Substitutions in a nanobody against PTS sugar transporter subunit IIA

The target is PTS sugar transporter subunit IIA from Acidobacteriota.

Target sequence: MNGNGLETRLSRILDAECVRLGFRAATPDDAVERLLGPVLIREGFPPEAAASALEAIRNRERAGSTIVGNVALPHARVAGLKRIVASIGLNAEGVFESGPLATRVVLTFASPERATVEHLRFLAQVAQIFRADDVVPALLAAAGSGPGEVLEVLRARERA

Starting nanobody, numbered sequentially along the chain: QVQLQESGGGLVQAGGSLRLSCAASGTLDNVEREGWYRQAPGKEREFVAAIDSGGKLTYADSVKGRFTISRDNAKNTVYLQMNSLKPEDTAVYYCAVLILDVLLGLNHLYWGQGTQVTVSS

Predicted complex (target, then binder):
Amino acid sequence: MNGNGLETRLSRILDAECVRLGFRAATPDDAVERLLGPVLIREGFPPEAAASALEAIRNRERAGSTIVGNVALPHARVAGLKRIVASIGLNAEGVFESGPLATRVVLTFASPERATVEHLRFLAQVAQIFRADDVVPALLAAAGSGPGEVLEVLRARERA
Amino acid sequence: QVQLQESGGGLVQAGGSLRLSCAASGTLDNVEREGWYRQAPGKEREFVAAIDSGGKLTYADSVKGRFTISRDNAKNTVYLQMNSLKPEDTAVYYCAVLILDVLLGLNHLYWGQGTQVTVSS
Repeated sequence: MNGNGLETRLSRILDAECVRLGFRAATPDDAVERLLGPVLIREGFPPEAAASALEAIRNRERAGSTIVGNVALPHARVAGLKRIVASIGLNAEGVFESGPLATRVVLTFASPERATVEHLRFLAQVAQIFRADDVVPALLAAAGSGPGEVLEVLRARERA
Repeated sequence: QVQLQESGGGLVQAGGSLRLSCAASGTLDNVEREGWYRQAPGKEREFVAAIDSGGKLTYADSVKGRFTISRDNAKNTVYLQMNSLKPEDTAVYYCAVLILDVLLGLNHLYWGQGTQVTVSS
């Protein structure tokens, strides 16, 4: 996977099944497992490979959590992937029960192990989208209309 | 990368004092915030105190007037002076550094390993 033909647009990587509305999690590790675990299984990972991929994300988070605005971005490059996969959880009342950052959006993703340039390009796109202080409010408002409207907000912000 | 090491925790009687230290190793360019968080058993990690790049100090309401955050730039160390300790201050205390990645326009939050503070009644 050298990135030729590798999709890096967030709204095309996410599909409606990977947009979780009213999402709550006990911990950041729980959020990653519940958001991205099913996506890895759908990508054909056996359970032990999915577990290893989730552990890679947890290890990356221990080396320094990635944040933009009030959005948590757990991520890693992992073995066995053929494309970037992502999942997003949203909750206007907060994803976690408590915390100093009042996290309302968790966007977690994993990239093919050798797709370093594509991984960084995807991070830069996510940072550009979520740096605007009106994006999270727009996503939360769209969540009232469903996952498709959330994807539309993301798509509109990609073209900007 | 940045590595953070806390020290200074321990057992202390209510009303007592402790001073926590957080020594940073590695490159500390583009630091936006340095701070202390704590996690009591069965609870989520909560904010305690922070100092930003301009020197502005912020405290959780529960520790205002009792805790003081400070920085020694020469030693690359952040301190938390904790006075008038209460049993409810019992927790693992973590230091954290928020660094801006200028190239990507996002932040990285680094955590230390934590130091136990136990306040007996």

All structures and binding effects described here are computed predictions, not measurements.

The first mutant carries two substitutions in the binder's CDR3 loop, L to V at position 106 and Y to F at position 110. With both in place, the binder is predicted to far outperform the starting design, and it becomes the baseline. L106 lies against target T66, L123 and A127, whereas the shorter valine settles on T66 and V68. Its branched side chain may suit the extended backbone beside the target's strand. F110 lacks the tyrosine hydroxyl but still covers target A63 and G64. Neither substitution can be credited alone.

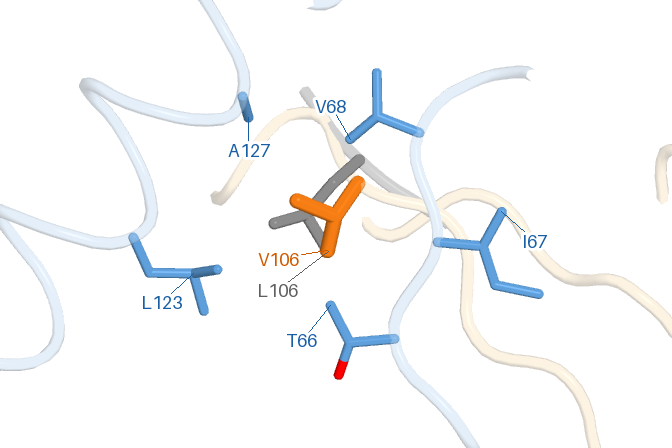
L to V at position 106 near target T66, V68, L123 and A127, with the old side chain gray, the new one orange and target residues blue. These views use one predicted model apiece and draw its polar contacts as dashes; a bond that most other predictions lack is treated as absent in the text.

The next mutant has V to P at position 106. The model says this greatly weakens the interface, so valine stays. Valine's contacts with target T66 and V68 give way to a complex that cannot be placed reliably. Proline restricts the backbone and may disturb the hydrogen bond between neighboring binder N107 and target I67.

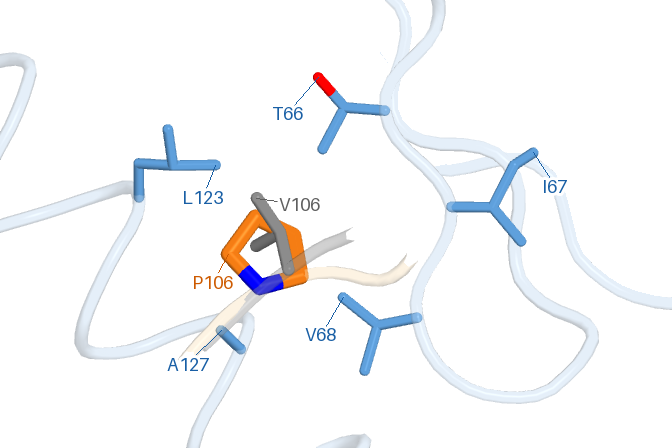
V to P at position 106, with target T66, I67 and V68.

With L to W at position 104, the binder likely falls far below the baseline in affinity. Leucine, which is kept, rests on L120 in a target helix, while the tryptophan mutant has no dependable bound arrangement. The indole ring may be too bulky for this spot.

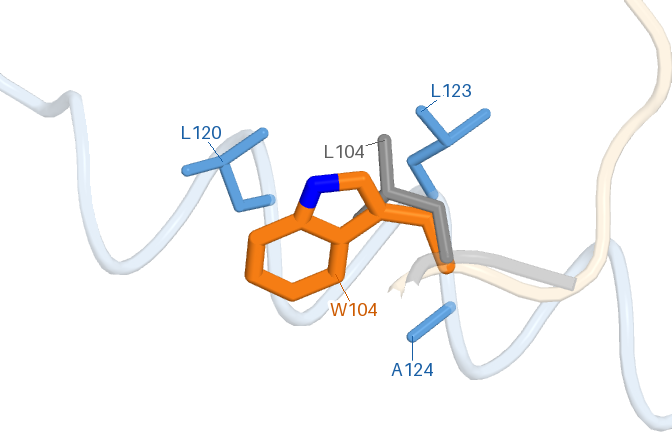
L to W at position 104, with target L120, L123 and A124.

For H to T at position 108, the predicted binding outlook is neutral, and histidine is retained. Histidine leans on target T66, and threonine on G64 instead. Elsewhere, binder F47 replaces W111 against target P100. These exchanges may roughly cancel.

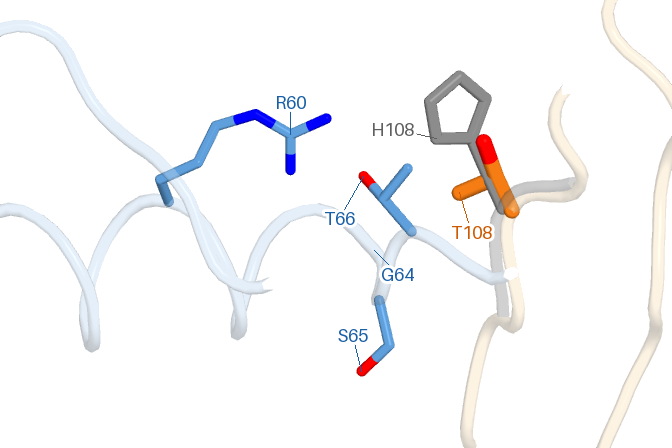
H to T at position 108, with target R60, G64, S65 and T66.

Introducing L to Q at position 109 should make binding tighter, and this mutant becomes the baseline. Both residues form a backbone hydrogen bond with target S65 and lie against I67, so the local contacts do not explain the gain. Farther away, binder E44 leaves the like-charged target E97 and forms a salt bridge with target R24. Binder R33 meets target L101, and binder F47 takes over from Y37 and W111 on target P100. The benefit may come from this better seating and charge pairing.

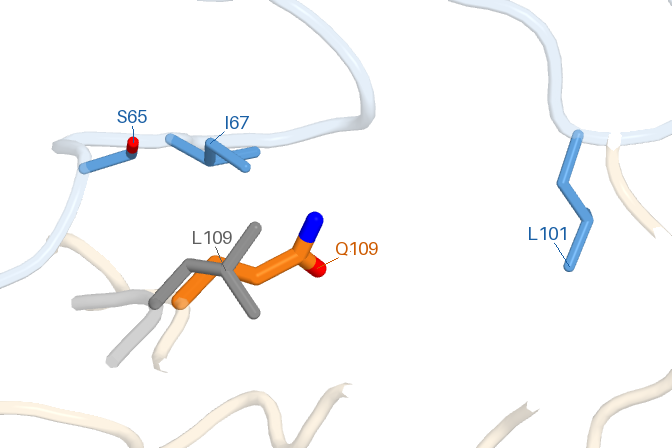
L to Q at position 109, with target S65, I67 and L101.

Once A to V at position 50 and V to Y at position 106 are made, the binder is predicted to hold the target far more loosely, and neither is kept. In the baseline, A50 of CDR2 grazes target L101, and V106 sits against target T66 and L123. The mutant yields no trustworthy placement. Either larger side chain could cause crowding, but their effects cannot be separated.

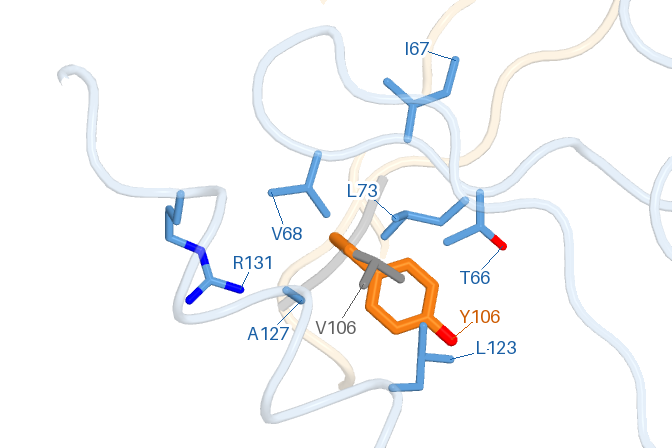
V to Y at position 106, with target T66, V68, L123 and A127.

With L to R at position 98 in place, the binder is expected to outperform the baseline, and the substitution is carried forward. Leucine, near the start of CDR3, contacts target I67. Arginine preserves that contact and adds a hydrogen bond to the backbone of target G69. Its hydrocarbon stem plausibly does leucine's job while its polar tip reaches the target loop.

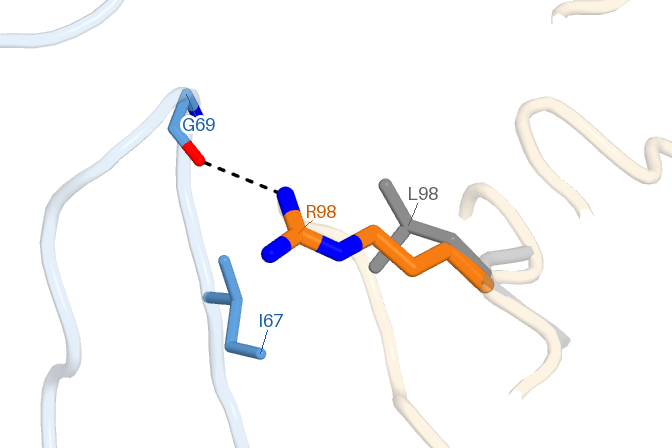
L to R at position 98, with target I67 and G69.

H to T at position 108 is now tried on this baseline. The model says it weakens the interface sharply, so histidine remains. Both residues touch target G64, and the only loss is between binder E44 and target S98, which hardly explains so large a drop. The same substitution is neutral before Q109 and R98 are present, suggesting that its effect depends on the rest of the loop.

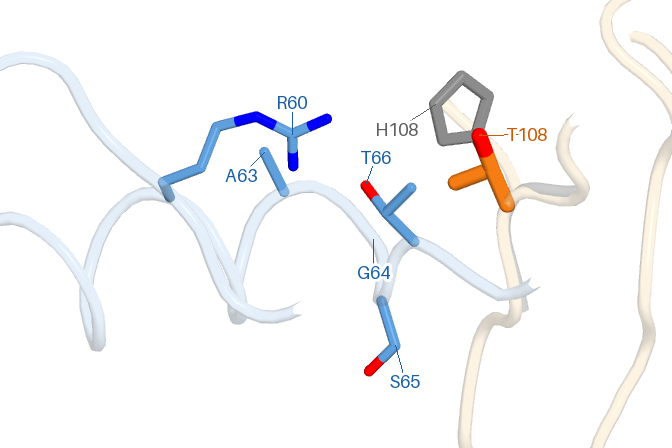
H to T at position 108, with target R60, A63, G64, S65 and T66.

With N to R at position 107, the mutant likely stands far below the baseline as a binder and is set aside. Arginine keeps asparagine's backbone hydrogen bond and packing with target I67, and binder F110 gains target A63. However, the salt bridge from binder R45 to target E97 disappears, as do the contacts of binder E44 and T58 with target S98 and L101, respectively. The long, charged side chain may shift the binder at the expense of this second patch.

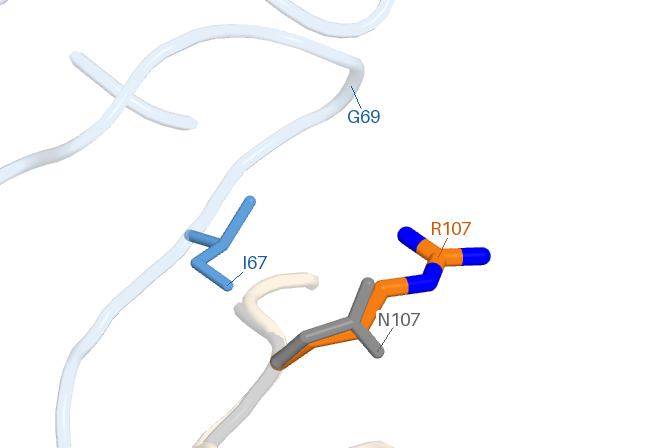
N to R at position 107, with target I67 and G69.

For the reversal Q to L at position 109, the computed binding outlook is strongly negative, and glutamine stays. Leucine holds the backbone bond to target S65 but loses I67. Binder V106 and F110 gain contacts with target L123 and A63, yet binder E44 and R45 lose their salt bridges to target R24 and E97. This supports the inference that glutamine favors a seating in which the framework charges can pair.

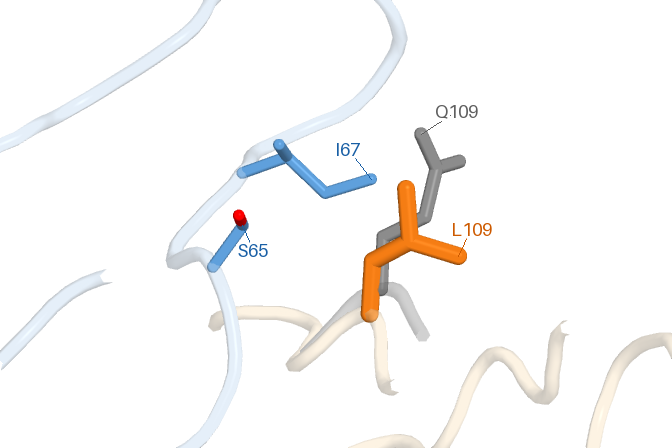
Q to L at position 109, with target S65 and I67.

Adding G to I at position 105 should make binding weaker, so glycine is retained. Glycine only brushes target V68, A127 and R131, whereas isoleucine presses on R131 and hydrogen-bonds to it through the backbone. The added contacts do not account for the loss. The loop may need a conformation that glycine adopts more easily.

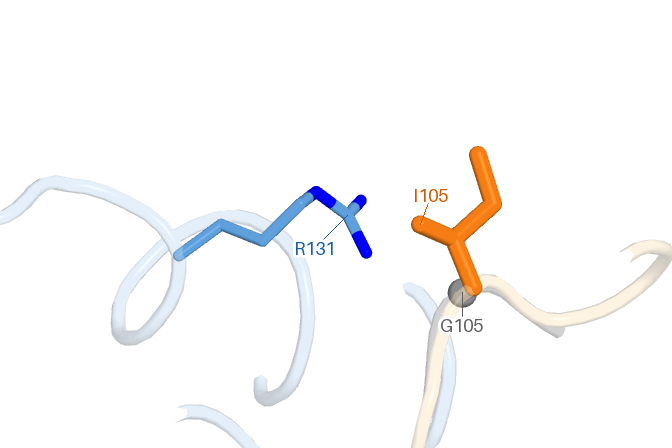
G to I at position 105, with target R131.

Once L to P at position 103 is introduced, the binder is modelled as gripping the target more loosely, and the baseline stands. Neither residue makes lasting contact with the target, so the cause is probably indirect, perhaps a change in the shape of CDR3 imposed by proline's ring.

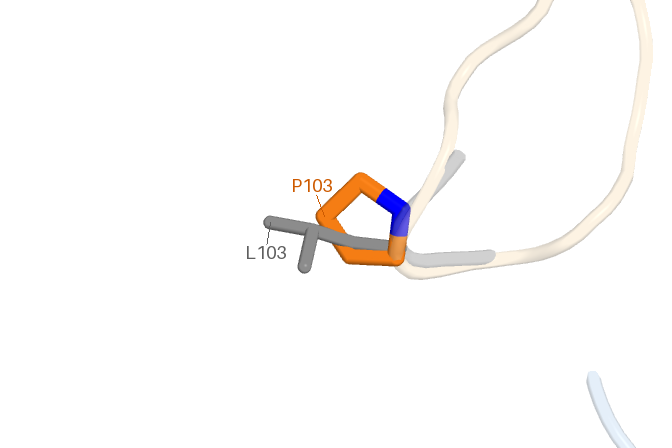
L to P at position 103, with no target residue near enough to be shown.

With H to T at position 108 and Q to L at position 109 together, the binder is predicted to underperform the baseline by a wide margin. T108 still meets target G64, and L109 keeps the backbone bond to target S65 but leaves I67. Binder R45 loses its salt bridge to target E97, and both R45 and F47 lose their backbone bonds to target S98. Each substitution is also unfavorable alone on this baseline, and the pair is dropped.

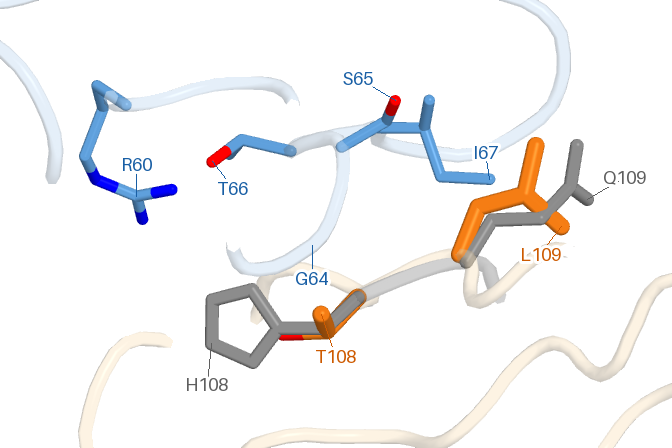
H to T at position 108 and Q to L at position 109, with target G64, S65, T66 and I67.

The model says H to W at position 108 severely weakens the interface, leaving the baseline unchanged. Histidine lies on target G64, while tryptophan only skims R60 and S65. A new contact between binder V106 and target L123 does not compensate. The larger ring may be unable to sit as closely against the glycine.

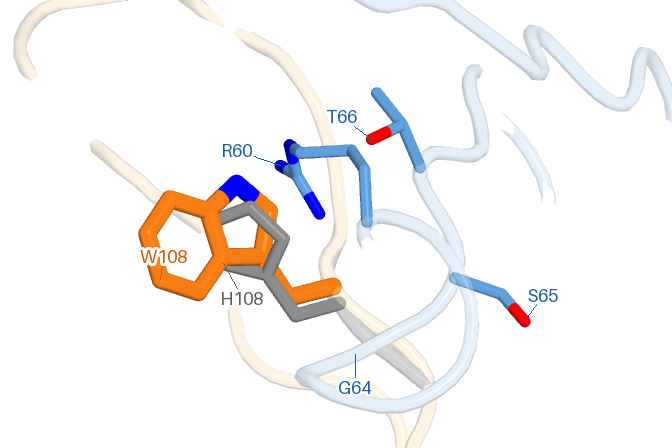
H to W at position 108, with target R60, G64, S65 and T66.

With L to T at position 104 and N to R at position 107, the binder likely trails the baseline by far, and neither is adopted. L104 lightly touches target L120, L123, A127 and R131, and N107 pairs with target I67, but the mutant's position on the target is uncertain. Arginine alone is already very unfavorable, so threonine's share is unknown.

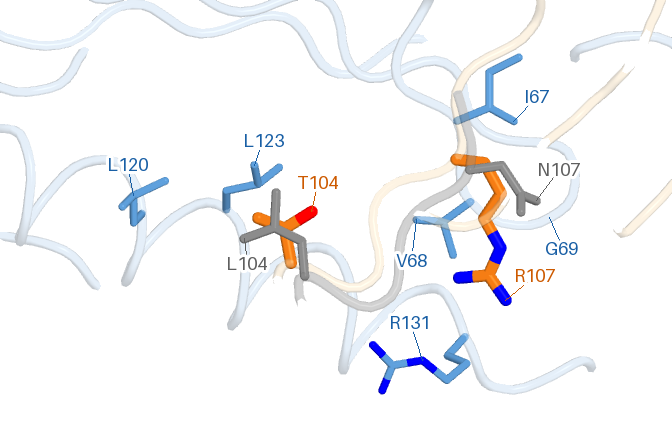
L to T at position 104 and N to R at position 107, overlaid on the baseline's pose, with target I67, G69, L120 and L123.

For L to V at position 104, the predicted binding outlook is negative, and leucine stays. Valine replaces leucine's glancing contacts along the target helix with firmer ones on L123 and A124, so closer packing does not explain the result. Branching near the backbone may suit this part of the loop poorly.

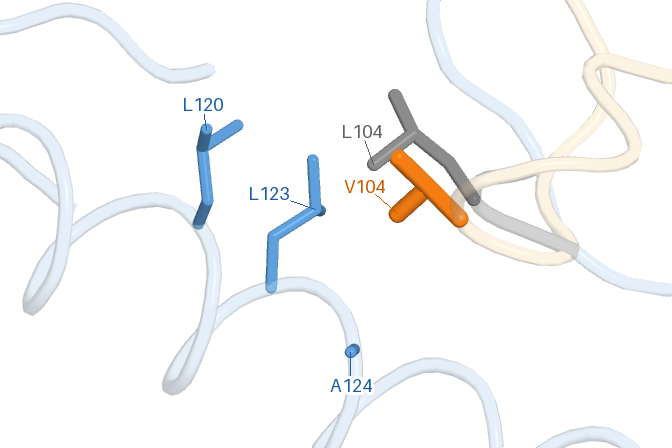
L to V at position 104, with target L120, L123 and A124.

Adding V to P at position 102 and L to P at position 103 should make binding weaker, and both are discarded. Neither position holds a stable contact with the target before or after. Consecutive prolines may constrain the loop unfavorably, although proline at 103 alone could account for the loss.

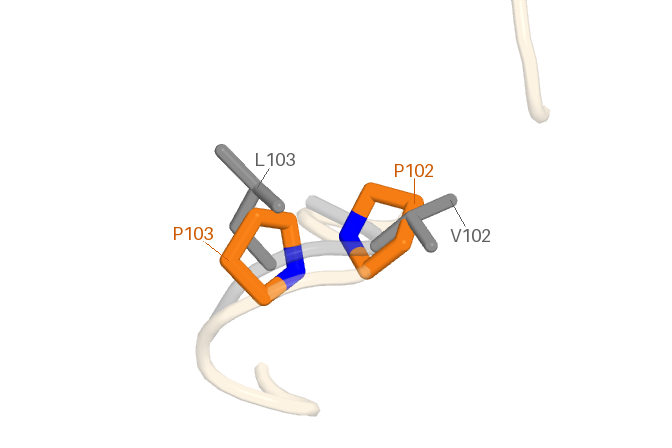
V to P at position 102 and L to P at position 103, with no target residue near enough to be shown.

The best design combines L to R at position 98, L to V at position 106, L to Q at position 109 and Y to F at position 110. It is predicted to bind far better than the starting nanobody, and its interface is modelled with confidence.

Final sequence: QVQLQESGGGLVQAGGSLRLSCAASGTLDNVEREGWYRQAPGKEREFVAAIDSGGKLTYADSVKGRFTISRDNAKNTVYLQMNSLKPEDTAVYYCAVRILDVLLGVNHQFWGQGTQVTVSS

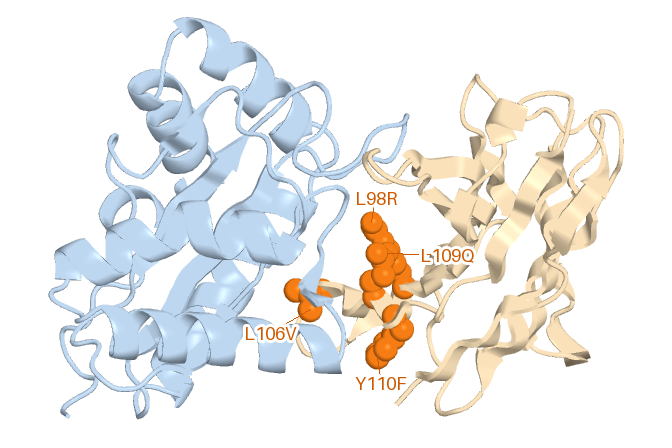
The whole final complex, with the target pale blue, the binder pale orange and the side chains that differ from the start as orange spheres.

The predictions favor a binder that engages two patches on this target. At the first, binder N107 and Q109 pair through their backbones with target I67 and S65, and these neutral amides fare better than arginine at 107 or leucine at 109. Around them, the preferred binder residues are a compact valine at 106 against target T66 and V68, histidine at 108 and phenylalanine at 110 over target G64, and arginine at 98 reaching the backbone of target G69. At the second, binder E44 and R45 supply complementary charges for target R24 and E97, the backbones of binder R45 and F47 bond to target S98, and binder R33, F47 and T58 together cover target P100 and L101.

The predictions disfavor proline at binder positions 103 and 106, tryptophan at 104 and 108, valine at 104, isoleucine at 105, and threonine at 108 once R98 and Q109 are present. An extra local contact is no guarantee of improvement, and a CDR3 substitution is best judged also by whether the framework keeps its predicted salt bridges and backbone bonds.